The target is translation initiation factor IF-3 from Mesomycoplasma, a protein that helps bacterial ribosomes begin translation. The sequence used here may be just one domain of it.

Target sequence: MNPKSLFQKKPSQEHQINENISFPNIFLVGSDNEKIGKMPTKEAIQMAKSNGLDLVLISIKEVKTKDNQVQKVPIAKILDYGKFRYDIKKRKRKKKKSNLLPTIAKFVSALI

The binder is a 112-residue nanobody, numbered sequentially along its chain rather than by an antibody scheme.

Starting sequence: EVQLVESGGGLVQAGGSLRLSCVASGITLSKRAFAWYRQPPGNERDWVATIFGNLAAMADSVKGRFTVSRDNAKNTLYLQMNSLEPEDTATYYCWDFKDEIWGQGTLVTVSS

Predicted structure:
Amino acid sequence: MNPKSLFQKKPSQEHQINENISFPNIFLVGSDNEKIGKMPTKEAIQMAKSNGLDLVLISIKEVKTKDNQVQKVPIAKILDYGKFRYDIKKRKRKKKKSNLLPTIAKFVSALI
Amino acid sequence: EVQLVESGGGLVQAGGSLRLSCVASGITLSKRAFAWYRQPPGNERDWVATIFGNLAAMADSVKGRFTVSRDNAKNTLYLQMNSLEPEDTATYYCWDFKDEIWGQGTLVTVSS
């Protein structure tokens, strides 16, 4: 490794993927945002890897349980992460005319 | 409404094969994720396999020996178990991630 890391780019805003996801369980959604269900993260990673894909944490939603406690629900998709980042960059260019981030959050909220 | 009924368990000698069935009613298989779990005597339930659409994954302990499949005409999931070992002795359960429903289980006993 180059000890002069002054030019080394630190990741600024990257999604947690695969083993970097810090939750033991995730709520999996499909490509059309259909609800699949709560699944152990290890199982979801194995499903993604077995198919040449990645498990990607999309968002974390807070919901009330029956006991009125707030629970964090990590929302994840199985997808090609490289293509996903490309698609986000393409929508950010379009977003100079519209807002992409609220739209994504709205879709995820509707799935929960 | 949603029911899962496992069958096909029994006594088999080590090295043998067995196919388990999980008949689902009240749902369409192609739009859901399902899993096989197993509970060895005196232990917790362990994940075995998951299937969702064209995606499938197997636990490392059963890779290469077990396969998961479905028959849409019979609304049935299958777990094909080959090269069975005494450590595979367990009650096997089918699980529907969306409705969080277990079947009653089917006992598999592998003798040496």
């Amino acid at each position: 490794m180059n000890p002069k890391s002054l030019f080394q780019k630190k990741p600024s805003q990257e999604h947690q993927i695969n083993e970097n996801i810090s939750f033991p369980n995730i709520f999996l959604v499909g490509s059309d945002n259909e609800k699949i269900g709560k699944m152990p993260t290890k199982e979801a990673i194995q499903m993604a890897k077995s198919n040449g894909l990645d498990l990607v944490l999309i968002s974390i939603k807070e919901v009330k349980t029956k006991d009125n406690q707030v629970q964090k629900v990590p929302i994840a998709k199985i997808l090609d992460y490289g293509k996903f980042r490309y698609d986000i960059k393409k929508r950010k260019r379009k977003k100079k005319k519209s807002n992409l981030l609220p739209t994504i959050a709205k879709f995820v909220s509707a799935l929960i | 409404e949603v029911q899962l009924v496992e069958s096909g368990g029994g006594l088999v000698q080590a090295g043998g094969s067995l196919r388990l069935s999980c008949v689902a009613s009240g749902i369409t298989l192609s739009k859901r994720a399902f899993a096989w779990y197993r509970q060895p005597p005196g232990n917790e339930r362990d994940w075995v396999a998951t299937i969702f659409g064209n995606l499938a994954a197997m636990a490392d302990s059963v890779k290469g020996r077990f396969t998961v499949s479905r028959d849409n005409a019979k609304n049935t999931l299958y777990l094909q178990m080959n090269s069975l070992e005494p450590e595979d002795t367990a009650t096997y359960y089918c699980w529907d991630f969306k409705d969080e429903i277990w079947g009653q289980g089917t006992l598999v006993t592998v003798s040496s």

The site on the target spans strand residues F27, L28, I36 to P40 and I78, helix residues E43, Q46, M47, S50 and N51, and loop residues E34, K35 and L53. All structures and changes in binding described here are computed predictions, and none has been checked by experiment. Mutations are always in the binder, and each mutant is made from and compared with the current lead, the best design so far.

The starting design has no reliable pose, so its contacts are unknown. What follows from T to D at position 50 in CDR2, with F to I at position 97 in CDR3?

Result: Predicted affinity falls, and the starting design remains the current lead. The mutant cannot be placed reliably either, so no contact explains the difference.

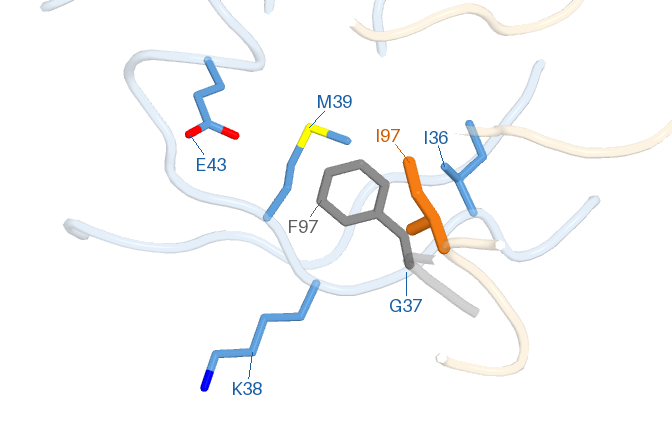
F to I at position 97 near target I36 to M39, with the old side chain gray, the new one orange and target residues blue. Each close-up shows one of several predicted models, with close polar atoms joined by dashes; only those that persist from model to model count as bonds in the text.

Again with no known contacts, what comes of G to F at position 53 in CDR2 and K to L at position 98 in CDR3?

Result: The modelled interface improves, and this mutant becomes the current lead. A pose emerges in which binder L98 packs against target I36, while binder F53 has no consistent partner. Leucine plausibly suits that nonpolar side chain better than lysine does, though neither mutation is tested alone.

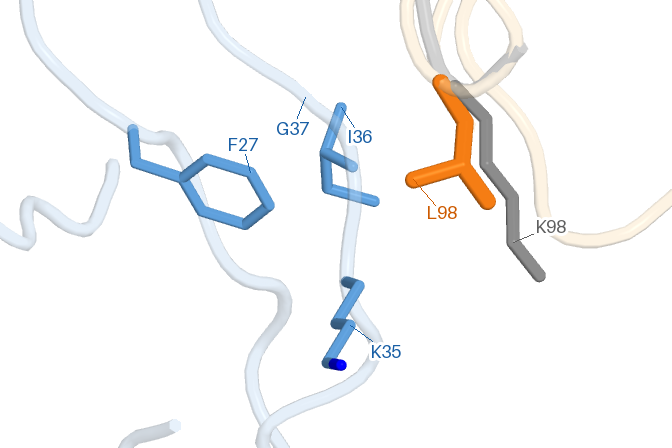
K to L at position 98, with target F27, K35, I36 and G37.

Binder A33 in CDR1 grazes target I36, binder L55 lies against target M47, N51 and L53, binder A57 meets target M47, and binder F97 rests on target M39. What happens with A to D at position 33, L to N at 55, A to L at 57 and F to Y at 97?

Result: Predicted affinity decreases sharply, and no dependable pose remains. Three mutations bring polar groups to largely nonpolar contacts and the fourth adds bulk, so any could contribute.

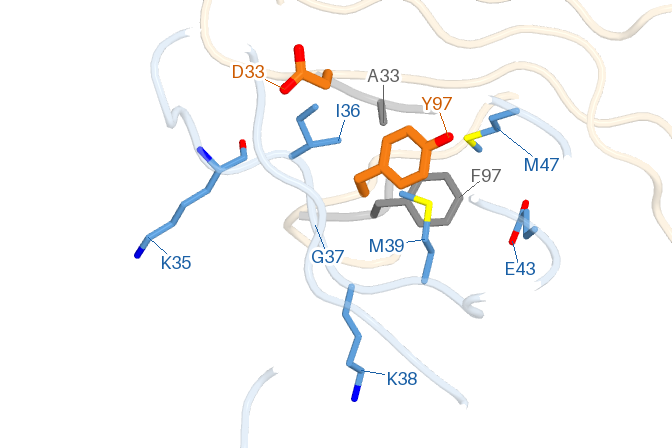
F to Y at position 97 and A to D at 33, with target I36, M39 and M47.

Binder E100 in CDR3 only brushes target K38. What does E to D at position 100 do?

Result: The modelled interface deteriorates severely, and the pose becomes uncertain. The charge is unchanged, so the shorter reach may matter, but so faint a contact hardly explains so large a loss.

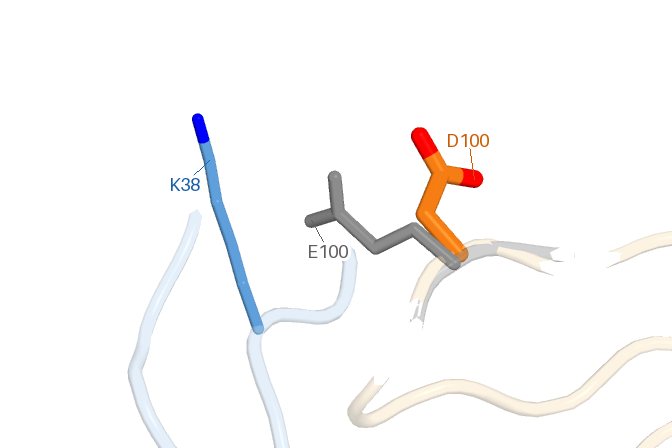
E to D at position 100 beside target K38, with the mutant overlaid on the earlier design's pose.

Binder L55 touches target M47, N51 and L53, and the backbone of binder A56 hydrogen-bonds to target N51. How does the design respond to L to P at position 55 and A to L at 56?

Result: Predicted affinity is about level, so the current lead stays. The pose shifts, and P55 has no lasting contact, although L56 keeps the backbone bond. Binder A33, Y37 and W47 gain packing on target I36, E43 and M47 respectively, perhaps offsetting the loss.

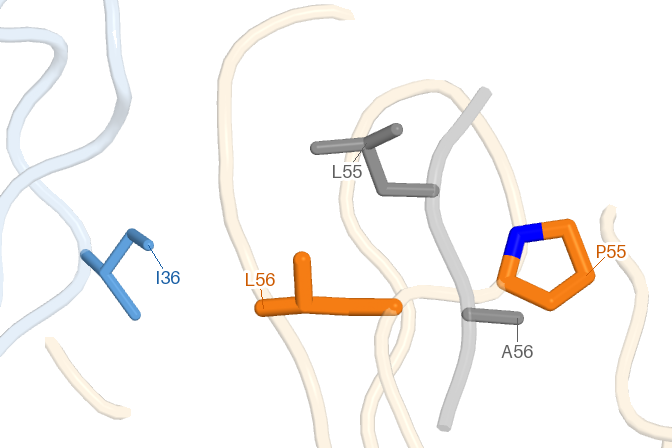
L to P at position 55 and A to L at 56, with target I36 and the old binder overlaid on the new pose.

Binder T50 sits against target M47. What is the effect of T to E at position 50?

Result: Predicted affinity falls steeply, and the binder can no longer be placed with confidence. A carboxylate is probably a poor neighbour for methionine and may be repelled by nearby target E43. The earlier mutant with aspartate here fits that reading.

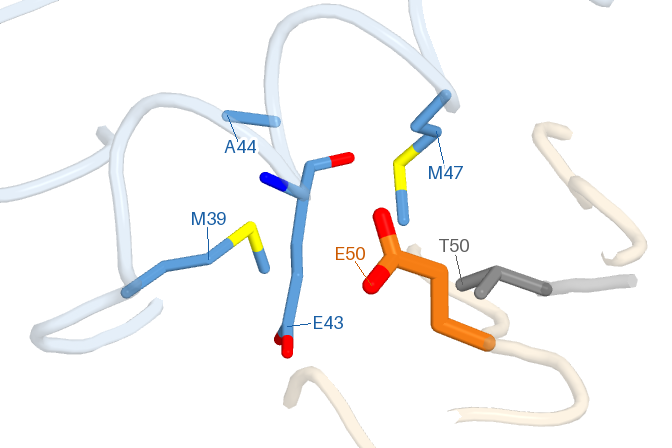
T to E at position 50, with target M39, E43, A44 and M47.

Binder A33 makes a glancing contact with target I36. How does A to P at position 33 fare?

Result: The modelled interface deteriorates badly, leaving no trustworthy pose. Proline restricts the backbone and removes its amide hydrogen, which may matter beside a target strand.

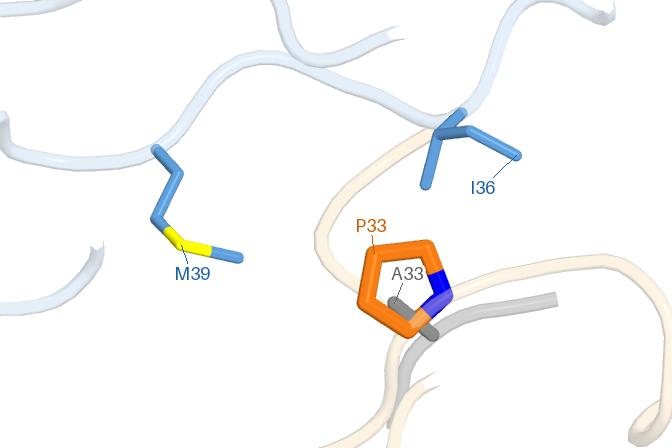
A to P at position 33, with target I36 and M39.

Binder R32 in CDR1 has no regular partner, while binder F97 packs against target M39. What about R to H at position 32 with F to T at 97?

Result: Predicted affinity decreases, and the pose is no longer well defined. Lost packing on the methionine is one possible cause, but the two mutations cannot be separated.

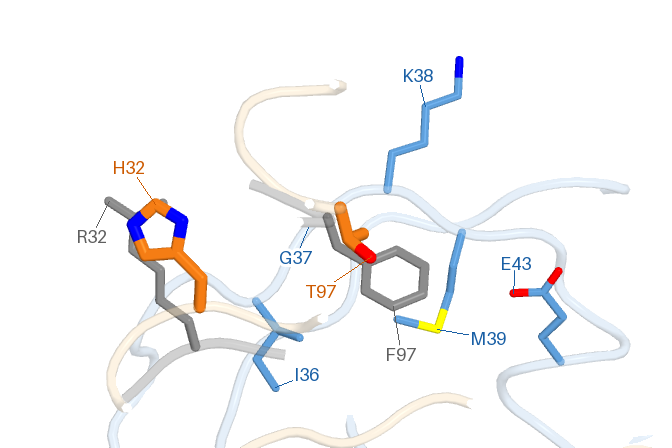
F to T at position 97 and R to H at 32, with target I36 to M39 and E43.

Binder T50 contacts target M47, and binder L98 contacts target I36. Where do T to P at position 50 and L to Y at 98 leave the design?

Result: There is a large fall in predicted affinity, with no reliable pose. Proline could distort the binder strand leading into CDR2, or tyrosine could be too bulky for the space leucine fills.

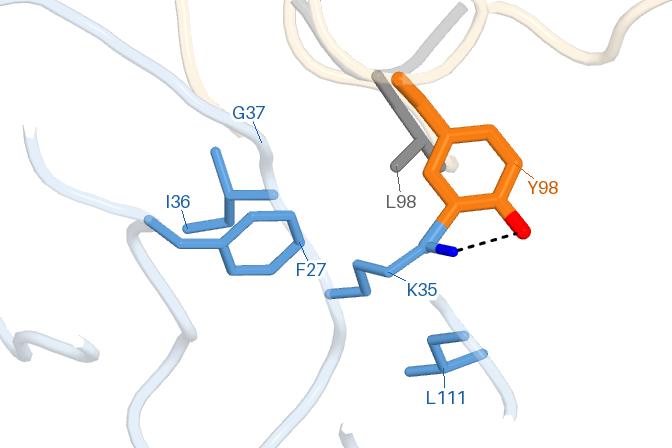
L to Y at position 98, with target F27, K35, I36 and G37.

Binder F52 in CDR2 lies against target L28, I36 and M47. What changes with F to I at position 52?

Result: Predicted affinity rises, making this the current lead. I52 keeps target I36 and M47 but gives up L28, and binder L55 loses touch with target M47. The contacts alone do not explain the gain; a compact, branched side chain may simply fit this nonpolar patch better.

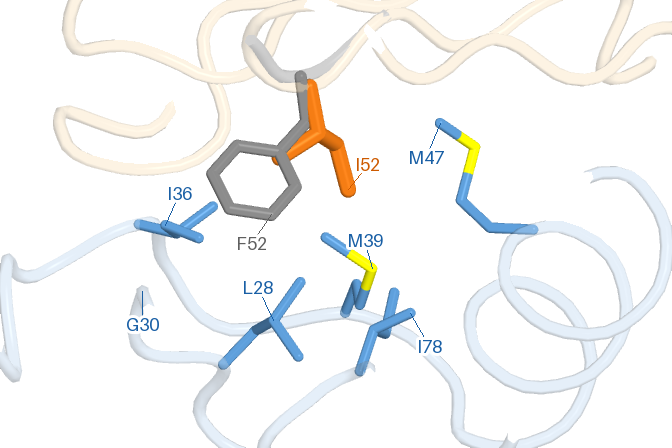
F to I at position 52, with target L28, I36, M39 and M47.

Binder A56 hydrogen-bonds to target N51 through its backbone. What comes of A to S at position 56?

Result: The modelled interface is essentially unchanged, and the mutation is not kept. S56 makes the same bond, as leucine did, which suggests that the main chain does the work here.

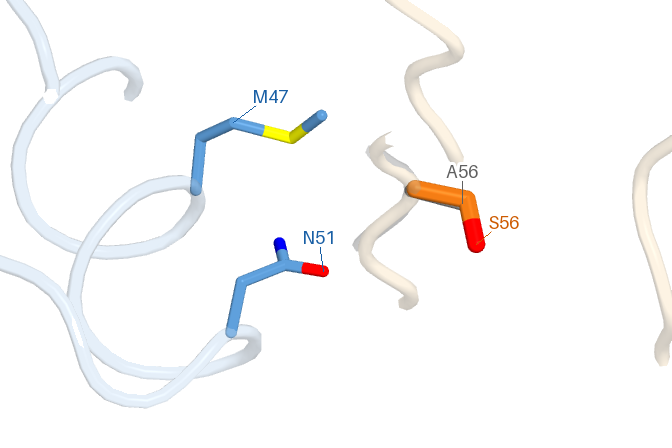
A to S at position 56, with target M47 and N51.

Binder I52 touches target I36 and M47, binder F53 now reaches target I36, binder F97 covers target M39, and binder E100 skims target K38. What follows from I to L at position 52, F to R at 53, F to L at 97 and E to N at 100?

Result: The modelled interface deteriorates. L52 retains only target I36, R53 trades its packing for a salt bridge to target E34, L97 still meets target M39, and N100 has no stable contact. The new charge pair apparently fails to repay the lost packing, though no single mutation can be blamed.

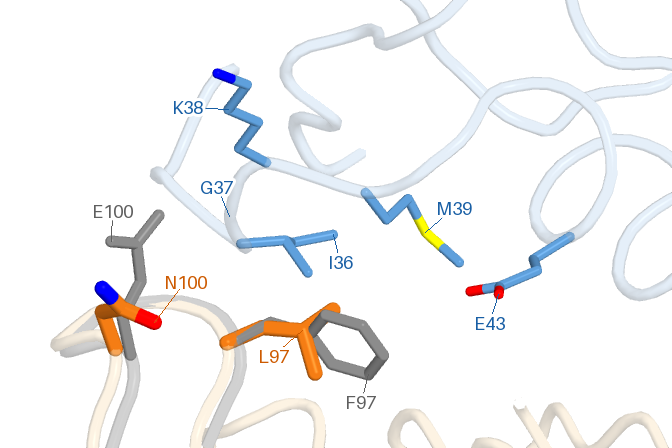
F to L at position 97 and E to N at 100, with target I36 to M39 and E43.

Binder F97 rests on target M39. What does F to A at position 97 do by itself?

Result: Predicted affinity falls. A97 packs against target G37 and forms a main-chain hydrogen bond with target K38. Binder A33 bonds likewise with target I36, and binder A57 gains target Q46. However, binder F53, L55 and A56 lose their contacts with target I36, L53 and N51 respectively. A closer approach to the strand seems to cost CDR2 part of its grip.

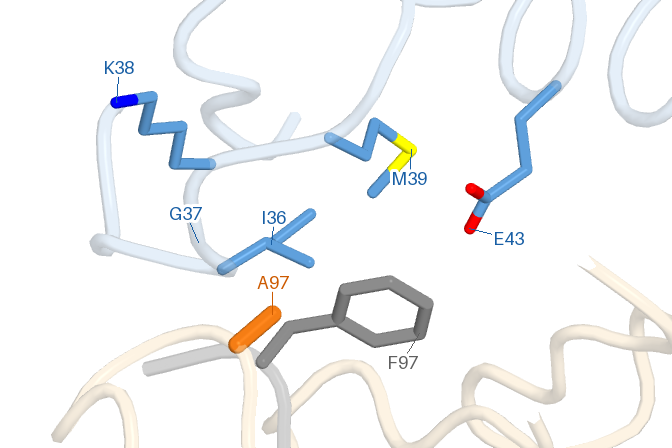
F to A at position 97, with target I36, G37, K38 and M39.

Binder R32 lacks a consistent contact, and binder F97 lies on target M39. How does R to Y at position 32 fare alongside F to A at 97?

Result: Predicted affinity decreases. Y32 packs on target K35 and I36, and A97 again meets target G37 and bonds to the K38 backbone. Binder L98 gains target F27 and G37 but loses a main-chain bond with target I36, while binder L55 leaves target L53. Tyrosine evidently does not make up for alanine in this setting.

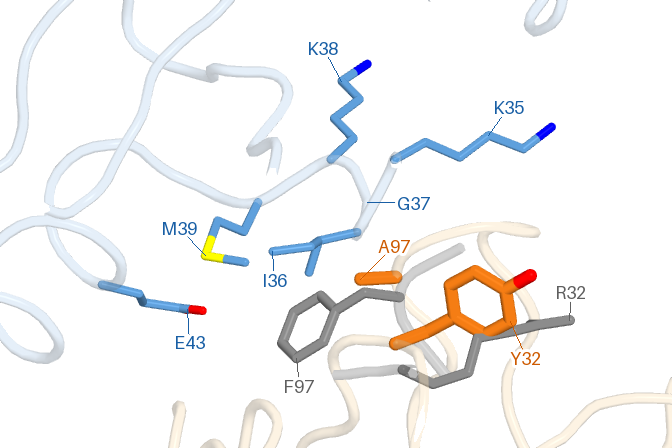
F to A at position 97 and R to Y at 32, with target K35 to M39.

Binder R32 has no steady partner, the backbones of binder A56 and M58 bond to target N51 and Q46 respectively, and binder E100 grazes target K38. What happens with R to Y at position 32, A to S at 56, M to A at 58 and E to Q at 100?

Result: Predicted affinity increases, and all four mutations pass into the current lead. Y32 packs against target E34, and binder framework residue Y37 gains target E43. Both backbone bonds persist, and Q100 still brushes target K38. The added aromatic packing may help, but the credit belongs to the set.

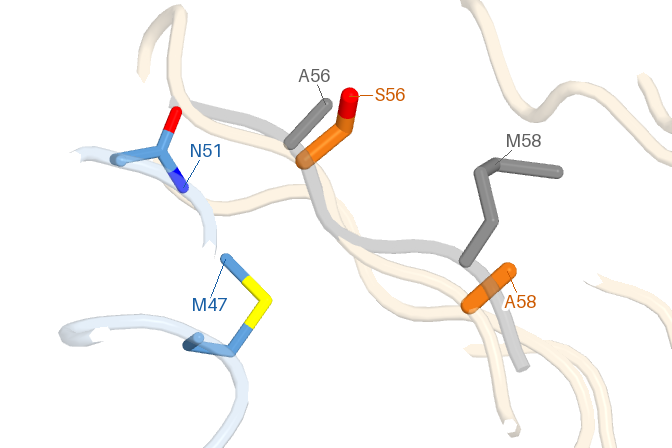
A to S at position 56 and M to A at 58, with target M47 and N51.

Binder L55 now leans on target N51, and binder A57 on target M47. What is the effect of L to I at position 55 with A to V at 57?

Result: The modelled interface deteriorates greatly, and the pose becomes unreliable. Both new side chains branch close to the backbone, which could crowd the target helix or strain CDR2.

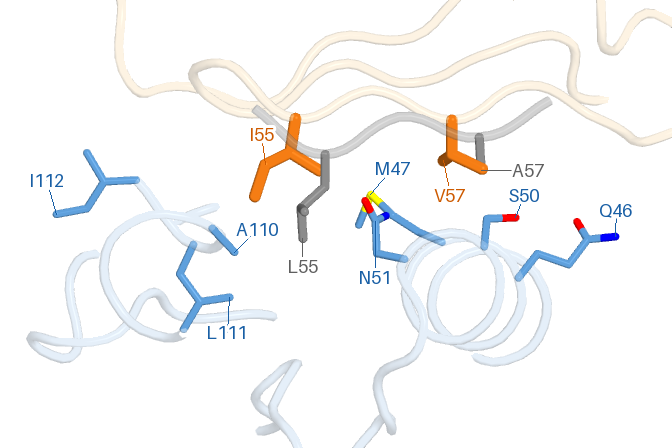
L to I at position 55 and A to V at 57, with target Q46, M47, S50 and N51.

Binder L55 packs against target N51, to which the backbone of binder S56 also bonds. What about L to S at position 55 and S to T at 56?

Result: Predicted affinity falls a long way, and no convincing pose is found. Serine offers little packing surface and threonine may alter the loop's shape; either could loosen the hold on the helix.

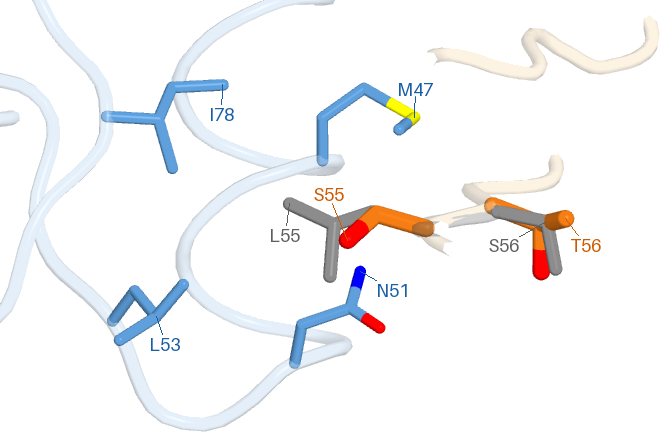
L to S at position 55 and S to T at 56 near target M47, N51 and L53, with the mutant overlaid on the earlier design's pose.

Binder L29 in CDR1 makes no lasting contact, and binder F97 touches target G37 and M39. What follows from L to V at position 29 with F to A at 97?

Result: The modelled interface improves, and this mutant is the new current lead. V29 also lacks a partner, while A97 packs on target G37 and bonds to the K38 backbone. Binder Y32 gains target K35, binder A33 bonds to the target I36 backbone, and binder W95 packs on target M39. Binder L98 loses its packing and bond with target I36. Alanine fared poorly here before, so it probably depends on V29 or the four mutations adopted since, perhaps with W95 replacing the missing ring.

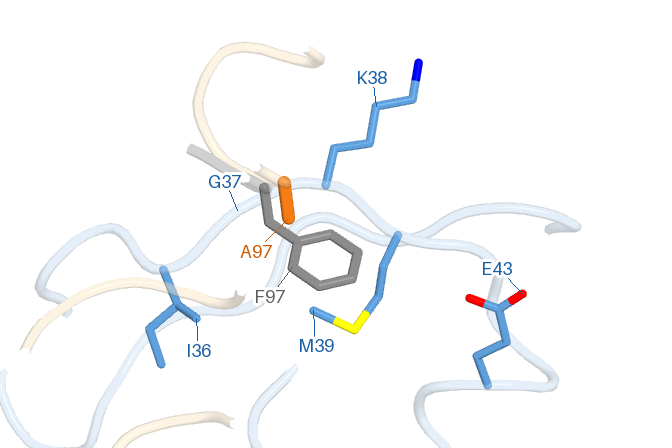
F to A at position 97, with target I36 to M39 and E43.

Binder D99 in CDR3 has no regular contact with the target. What does D to K at position 99 change?

Result: Predicted affinity holds about steady, and the current lead is retained. K99 finds no partner either, which probably explains why reversing the charge matters so little.

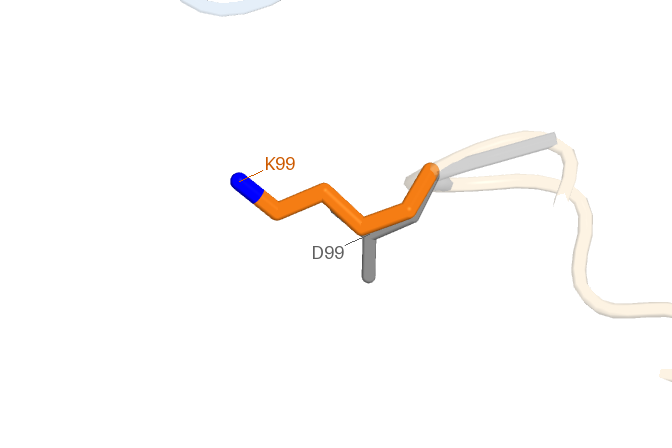
D to K at position 99, with the old binder overlaid on the new pose and no target residue near enough to draw.

The best design overall is therefore the mutant that introduced V29 and A97, which also carries Y32, I52, F53, S56, A58, L98 and Q100. Its predicted affinity is far above that of the start, though confidence in its modelled interface is only moderate.

Final sequence: EVQLVESGGGLVQAGGSLRLSCVASGITVSKYAFAWYRQPPGNERDWVATIIFNLSAAADSVKGRFTVSRDNAKNTLYLQMNSLEPEDTATYYCWDALDQIWGQGTLVTVSS

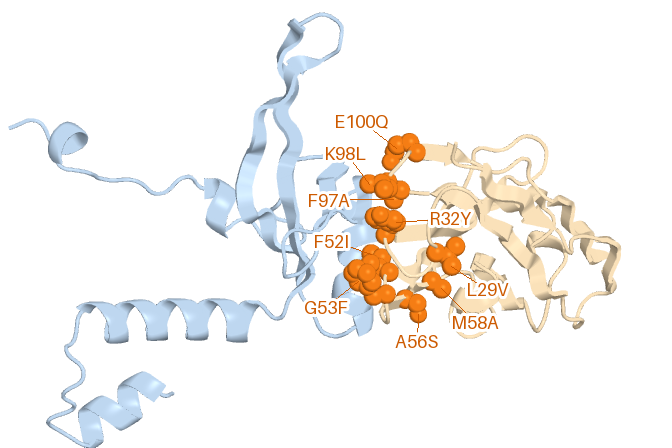
The whole final complex, with the target pale blue, the binder pale orange and side chains that differ from the start as orange spheres.

The predictions favor a binder that packs nonpolar side chains around target I36, M39 and M47 and hydrogen-bonds to the target strand. Binder I52 bridges target I36 and M47, supported by small T50 and A57 on the methionine and aromatic Y32 and F53 on the isoleucine. Binder W95 covers target M39, and binder Y32 and L98 meet target K35. Binder A33 and A97 pair with the backbone at target I36 and K38, and binder Q100 also bonds to the K38 backbone. Alanine at 97 is favored only in the final combination.

On the helix side, binder L55 packs against target N51 and L53, and the backbone at binder position 56 bonds to target N51. Framework residues contribute too: binder Y37 and D60 hydrogen-bond to target E43 and Q46 respectively, and binder W47 packs on both.

The clearest things to avoid in the binder, as predicted from single mutations, are glutamate at 50, proline at 33 and aspartate at 100. Larger side chains at 57, small polar ones at 55 and tyrosine at 98 also look unfavorable, although they appear only alongside other mutations.